The starting design was a 93-residue helical minibinder, modelled against a molybdopterin-guanine dinucleotide biosynthesis protein B (MobB) domain-containing protein from Prolixibacteraceae.

Starting design: MTEEEIKKELERILKEQLKKYPNDDTETYEEAVEEFKKFLKENPGISLDLFADLALEVLSENLPKVLAYYDDDDFFKYGLGGDDYEEYKKKNQ

Target: MTQLQRDTKIDYPNLLLIAGNGRNVGKTYFACRVIEALSEQAPITGLKITSHIHEHNGNDVLIKDKHYVILQEKQITGKDSSLMLQAGAKQVFFVMAKPEYLPEAFEKLSTFLPETPIVCESGGLHEIINPGLFFFIQSTGTVVRKPHHLIHNPIIVNNDGEKLKFDYTKIQLINNKFSFVS

This is the structural model for those sequences.
Amino acid sequence: MTQLQRDTKIDYPNLLLIAGNGRNVGKTYFACRVIEALSEQAPITGLKITSHIHEHNGNDVLIKDKHYVILQEKQITGKDSSLMLQAGAKQVFFVMAKPEYLPEAFEKLSTFLPETPIVCESGGLHEIINPGLFFFIQSTGTVVRKPHHLIHNPIIVNNDGEKLKFDYTKIQLINNKFSFVS
Amino acid sequence: MTEEEIKKELERILKEQLKKYPNDDTETYEEAVEEFKKFLKENPGISLDLFADLALEVLSENLPKVLAYYDDDDFFKYGLGGDDYEEYKKKNQ
């Protein structure tokens, strides 16, 4: 997306976005804790978007292109995407898309997305849509190396090397829209 | 090799890819990762964790926008670290 195209981004107030700076900062853990906290209030859709295209189960494929693959996770396994199912998500989608093709891939995915809440792990989706809440997770003491995320004013979550200490009750749902109690 | 020597080589490799692909940051990133893998194989004894951290540092300094699209964990999981990083991650959770 170019600077001139920022104003055409679609609003997704029903989408909570999670990105992170560094290895093992706890993005999946945070996503699962949000799902656990909110799944009794509404059916939650999990979503993970990555740009590295790798081997996958052909039976899970919804859409396949040479530049992206869209899957629906169908079984609880030990893999990161199935952890959202274990946490209580009603369904989980997994997108592998080269950066330039994420807008096309997400447009196609959107035909499968419900109006109910979505909890999403993605480093790049904020360039394409306006989320209802945007969290940026980083290790305590880590120099921020991804200033591009910061221009979107995410809520910063610091990980001190242990489990994330965060009050998940501050994340609220009102008519499928996310809001944050400061 | 010292940490500084490793970082210097990673910077050299990335700058070569930037010259090859001056208007294609995704191609630059992906080719740099492949060359980083070759460098790691040629230098057994370098810690995977150290190498991964230095590679991310070099990439973040030169390609911050495209790097944002690549999850740092997936970079190691499917890039430099492969299956070994996945097992390490599980052991430390």

All structures and binding effects described here were computed, not measured. Binder D49 and D53 formed salt bridges with target R23, while binder D71, D72 and D73 paired with target K27 or K146. Binder Y69 lay against target P99, L102 and G124, and binder Y70 and Y78 flanked target H52. Each trial mutated the working design, the best binder found up to that point.

Trial 1 made D53->N/K77->E. D53 had paired with target R23, and K77 had no steady partner. The change likely disfavored complex formation strongly, and no reliable pose emerged. Asparagine cannot form a salt bridge, a possible cause, although neither mutation was tested alone.

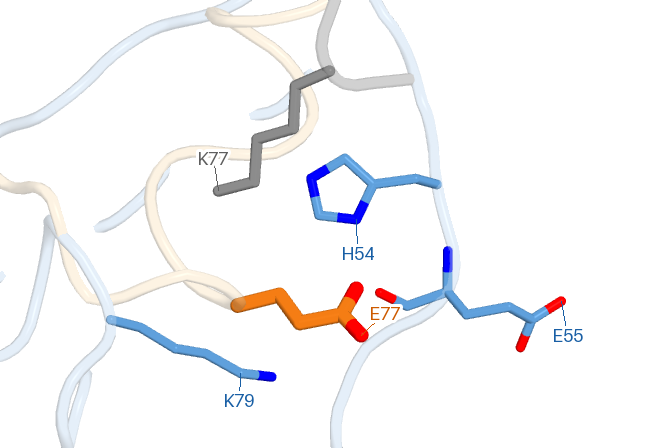
K77->E overlaid on the earlier pose near target H54, E55 and K79, with the old side chain gray, the new one orange and target residues blue. The close-ups each come from a single predicted structure, whose polar contacts are dashed; the text follows the consensus of the predictions, so the two can differ.

Trial 2 combined E57->Y/Y69->P/K89->L. Only Y69 had engaged the target steadily, including through a backbone hydrogen bond to target S51. The set was expected to weaken binding greatly, and its placement was uncertain. Proline removes the aromatic ring and may have distorted helix 4.

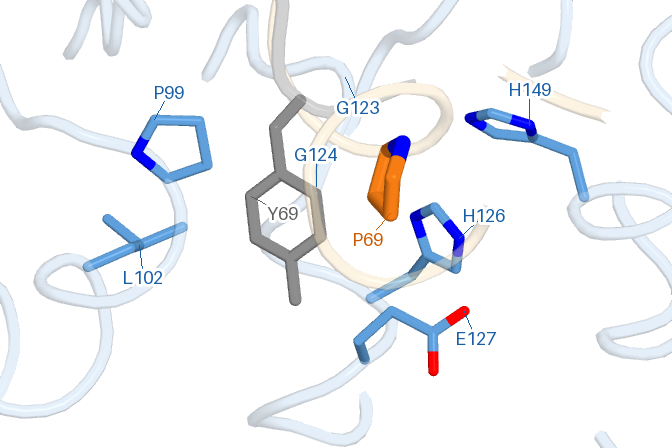
Y69->P near target P99, L102, G124 and E127.

Trial 3 introduced D74->Y/Y85->Q. D74 had grazed target T50, and Y85 had no lasting target contact. The variant sharply reduced predicted binding and could not be placed reliably. These sparse contacts did not explain the loss, though tyrosine may have been too bulky at position 74.

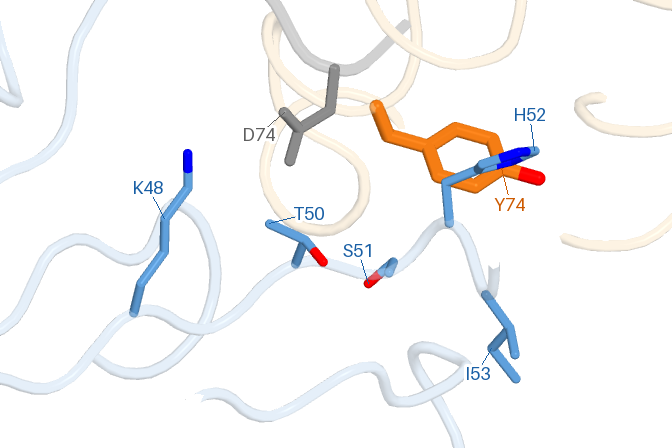
D74->Y overlaid on the earlier pose beside target T50, S51 and H52.

Trial 4 tested D53->Y/A68->N/D73->Y. D53 had paired with target R23, and A68 had brushed target G123, G124, K146 and H149. D73 had touched target R23, hydrogen-bonded to the N24 backbone and paired with K27. The combination likely disfavored complex formation heavily, leaving no dependable pose. Removing acids from beside a basic loop was a plausible cause.

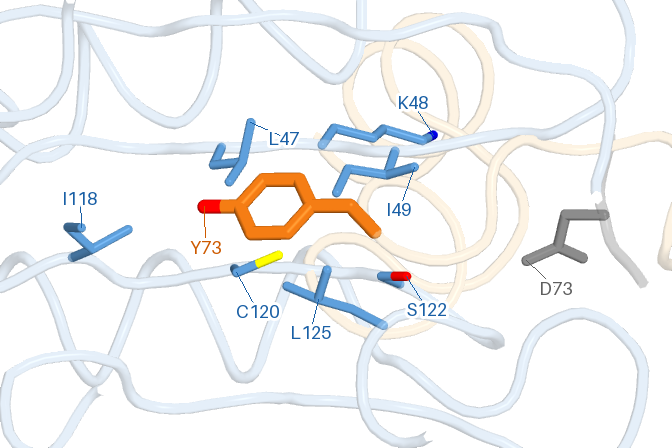
D73->Y overlaid on the earlier pose, with target K48, I49, C120 and S122 among the residues drawn.

Trial 5 made T26->V/K77->E/D84->A. T26 had hydrogen-bonded to target E100, while the others had no steady partners. The set was expected to improve binding and became the working design. V26 rested against target P99 and E100, binder Y29 gained a hydrogen bond to target H52, and binder Y78 lost its bond to target H54. E77 and A84 remained unengaged. Valine, similar in shape to threonine but nonpolar, may have suited the proline surface, though its effect was not isolated. The tolerance of E77 here pointed to D53->N as the likelier problem in trial 1.

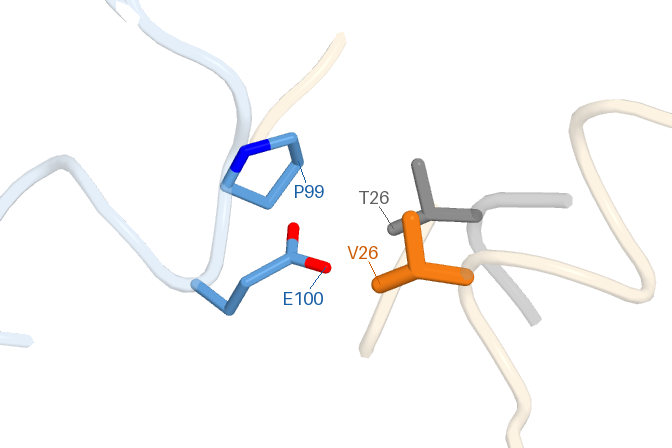
T26->V beside target P99 and E100.

Trial 6 combined V26->I/D49->S/A68->L. V26 had touched target P99 and E100, and A68 target E127 and H148. D49 had held target R23 by a salt bridge and a backbone hydrogen bond. Predicted binding fell steeply, and the pose was unresolved. Either the lost charge or crowding by the larger side chains could have been responsible.

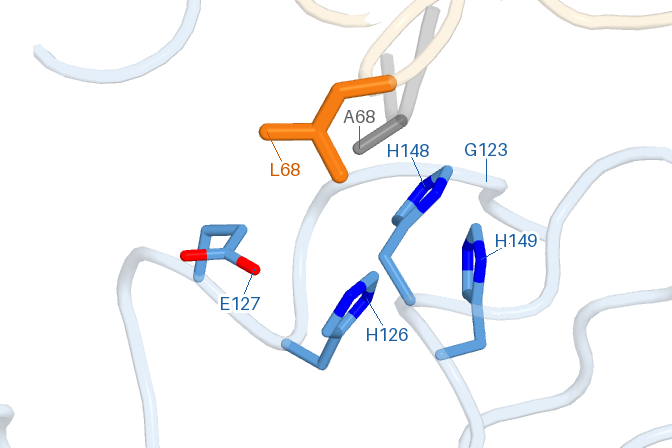
A68->L near target G123, E127, H148 and H149.

Trial 7 introduced E3->K/L56->A/Y69->F. E3 and L56 had no steady partners in the working design, whereas Y69 contacted target S51, P99, L102, G124 and E127. The change likely disfavored complex formation strongly. F69 kept the ring contacts and reached target I128, but the backbone bond to S51 disappeared, as did the binder's Y29 bond to target H52 and E30 bridge to target K98. The missing hydroxyl or the shortened side chain at 56 may have altered how the binder sat.

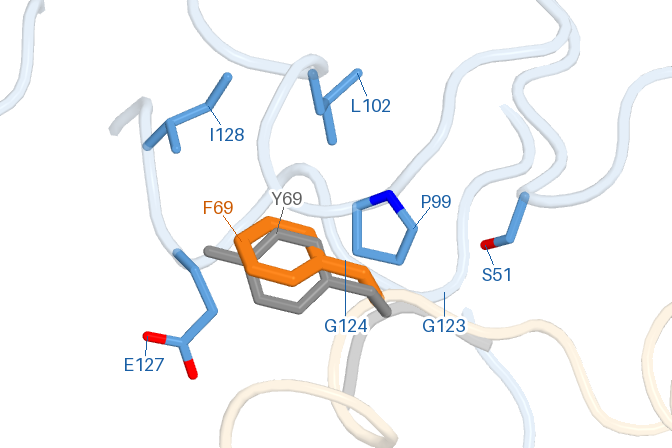
Y69->F among target S51, P99, L102, E127 and I128.

Trial 8 tested Y29->S/E61->V/D71->H. Y29 had bonded to and leaned on target H52, D71 had paired with target K27, and E61 had no steady partner. Binding was expected to weaken greatly, and no trustworthy pose was found. Serine probably could not reach H52, and histidine is a poor partner for lysine.

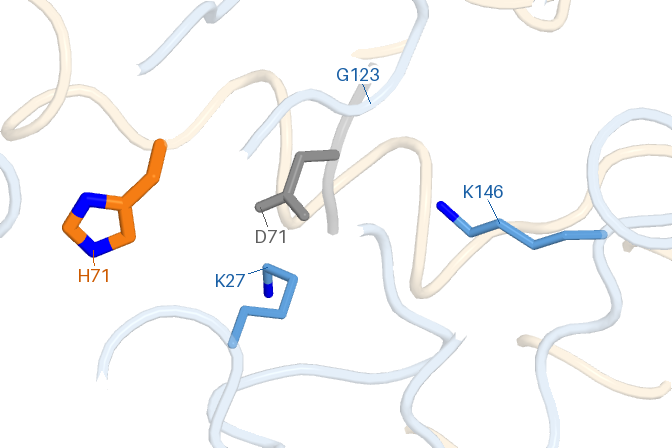
D71->H overlaid on the earlier pose near target K27, G123 and K146.

Trial 9 made K65->M/Y78->L. K65 had lain against target H148, and Y78 against target H52 and H54. The variant greatly reduced predicted binding, with no settled placement. Leucine may have been a poor substitute for a flat ring against histidines.

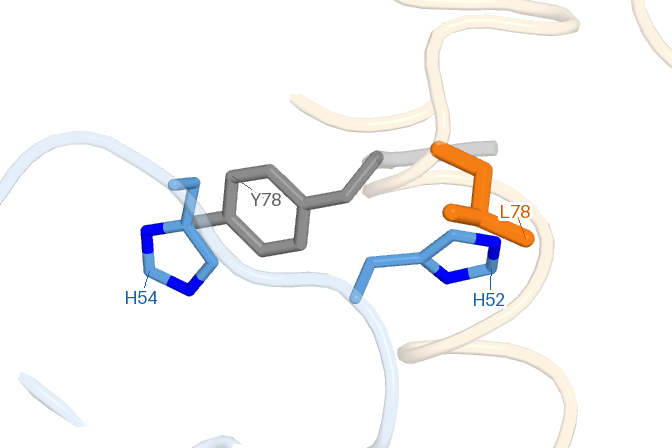
Y78->L overlaid on the earlier pose beside target H52 and H54.

Trial 10 combined E61->K/K65->L. E61 had no steady partner, and K65 had touched target H148. The pair likely favored complex formation and was carried forward. K61 stayed unengaged, while L65 kept H148 and added target L4 and Q5. Binder V26 also reached target L4, binder Y69 hydrogen-bonded to the L4 backbone, and binder A68 traded its contacts with target E127 and H148 for a backbone bond to G124. Leucine may have extended a nonpolar patch around L4, although K61 could also have contributed. Trial 9's loss therefore seemed less likely to stem from removing the lysine itself.

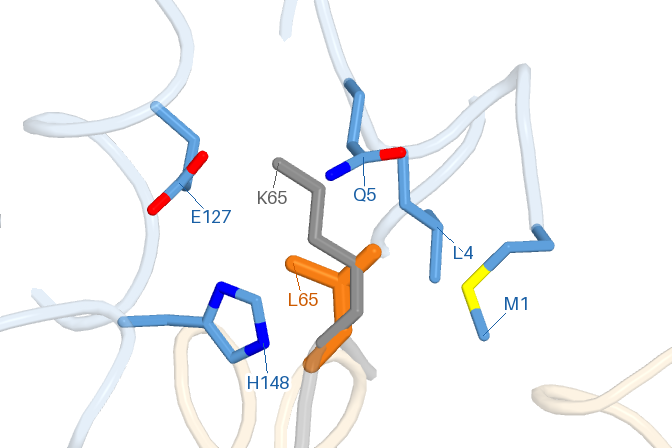
K65->L near target L4, Q5 and H148.

Trial 11 introduced Y70->R/G79->L. Y70 had rested on target S51, H52 and P99, and G79 had just reached H52. The pair was expected to weaken binding markedly. R70 kept those neighbors and gained a backbone bond to target K146, while L79 had no steady partner. The pose shifted, and binder V26 lost target L4 and P99. Added positive charge or bulk in place of glycine may have driven the movement.

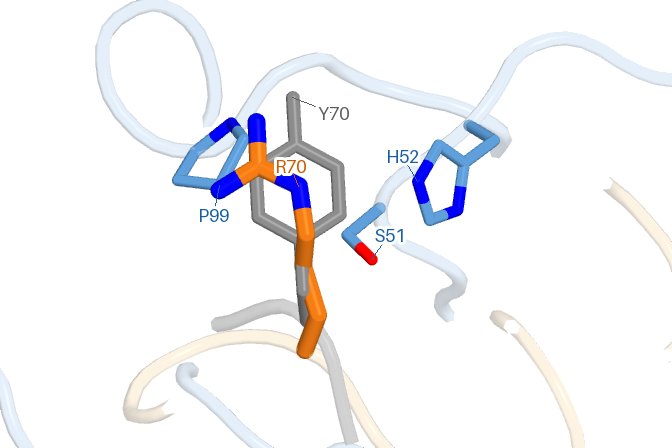
Y70->R beside target S51, H52 and P99.

Trial 12 tested Y29->N/D74->N. Y29 had bonded to target H52, and D74 now touched target T50 and H52 and hydrogen-bonded to the S51 and H52 backbone. Predicted binding dropped sharply, and the pose was unreliable. Asparagine lacks tyrosine's reach and accepts hydrogen bonds less well than aspartate, so either change could have loosened this loop contact.

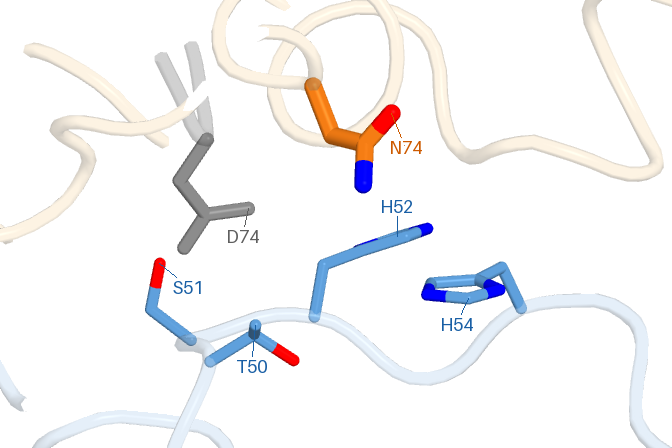
D74->N beside target T50, S51, H52 and H54.

Trial 13 made D24->H/Y69->S. D24 had sat near the like-charged target E100, and Y69 had contacted target L4, S51, P99, L102, G124 and E127. The change likely disfavored complex formation strongly. H24 removed the charge conflict, but S69 retained only P99 and the backbone bond to S51. Losing the ring probably left this pocket underfilled.

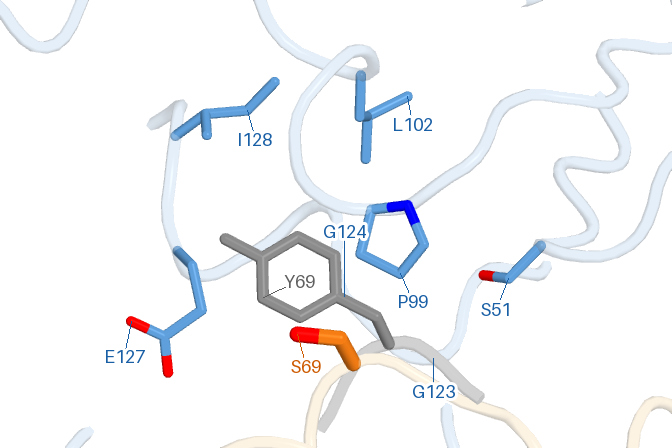
S69 in place of Y69 near target S51, P99, L102 and G124.

Trial 14 combined S60->Y/A68->T/F76->Y. S60 had touched target R145, A68 had a backbone bond to target G124, and F76 had lain against target R23. Binding was expected to weaken substantially. Y60 met target K146 instead, T68 touched target H149 without the G124 bond, and Y76 stayed on R23. Binder D49 lost its backbone bond to R23, and binder A52 its contact there. The extra bulk may have prevented close seating.

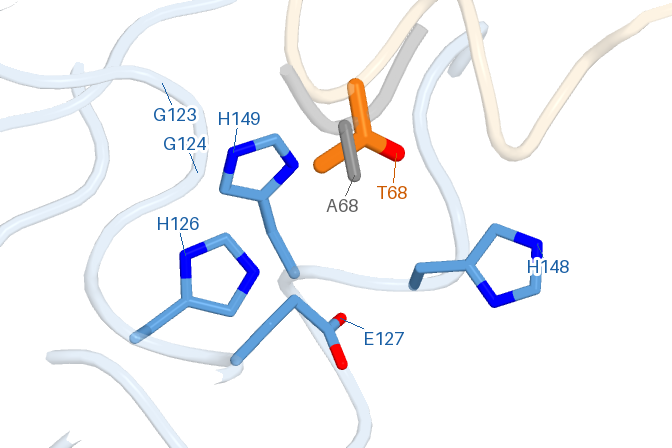
A68->T near target G123, G124, H148 and H149.

Trial 15 introduced D73->E/G79->D. D73 had engaged target R23, N24 and K27, and G79 had skimmed target H52. The variant severely reduced predicted binding and had no dependable pose. Glutamate preserved the charge, so its extra length or the loss of glycine may have been responsible.

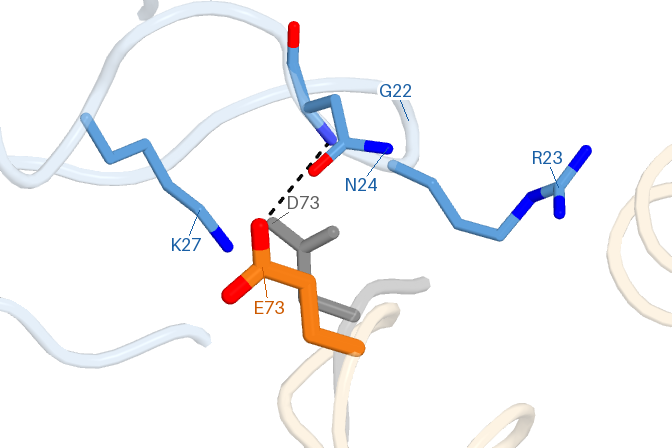
D73->E overlaid on the earlier pose beside target G22, R23, N24 and K27.

The best design overall came from trial 10 and carried T26->V/E61->K/K65->L/K77->E/D84->A. Its predicted binding was far better than that of the starting design, and its interface was modelled with confidence.

Final design: MTEEEIKKELERILKEQLKKYPNDDVETYEEAVEEFKKFLKENPGISLDLFADLALEVLSKNLPLVLAYYDDDDFFEYGLGGDAYEEYKKKNQ

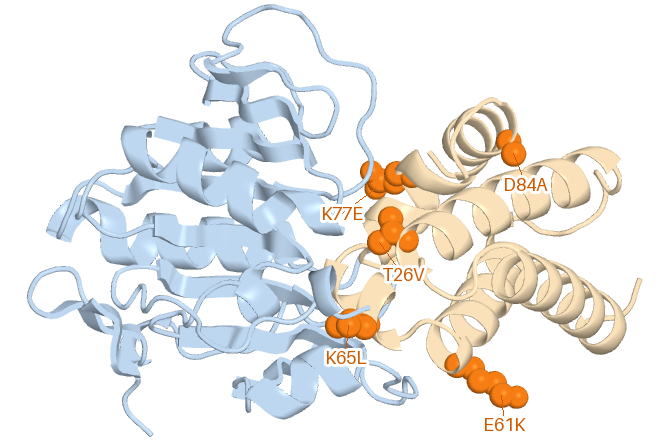
The final complex, with the target pale blue, the binder pale orange and side chains that differ from the start as orange spheres.

Because mutations always came in groups, preferences at single positions remained inferences. The predictions favored acidic binder residues facing the target's basic loops: D49 and D53 at R23, D71 and D73 at K27, and D72 at K146. They favored binder Y69 in the pocket lined by target L4, P99 and L102, with nonpolar V26 and L65 nearby and a small A68 against target G124. Around target H52, they favored binder tyrosines at 29, 70 and 78, with D74 bonding to the loop backbone. The changes to avoid, on these predictions, were neutralizing or lengthening the interface aspartates, replacing those tyrosines, and enlarging A68 or G79.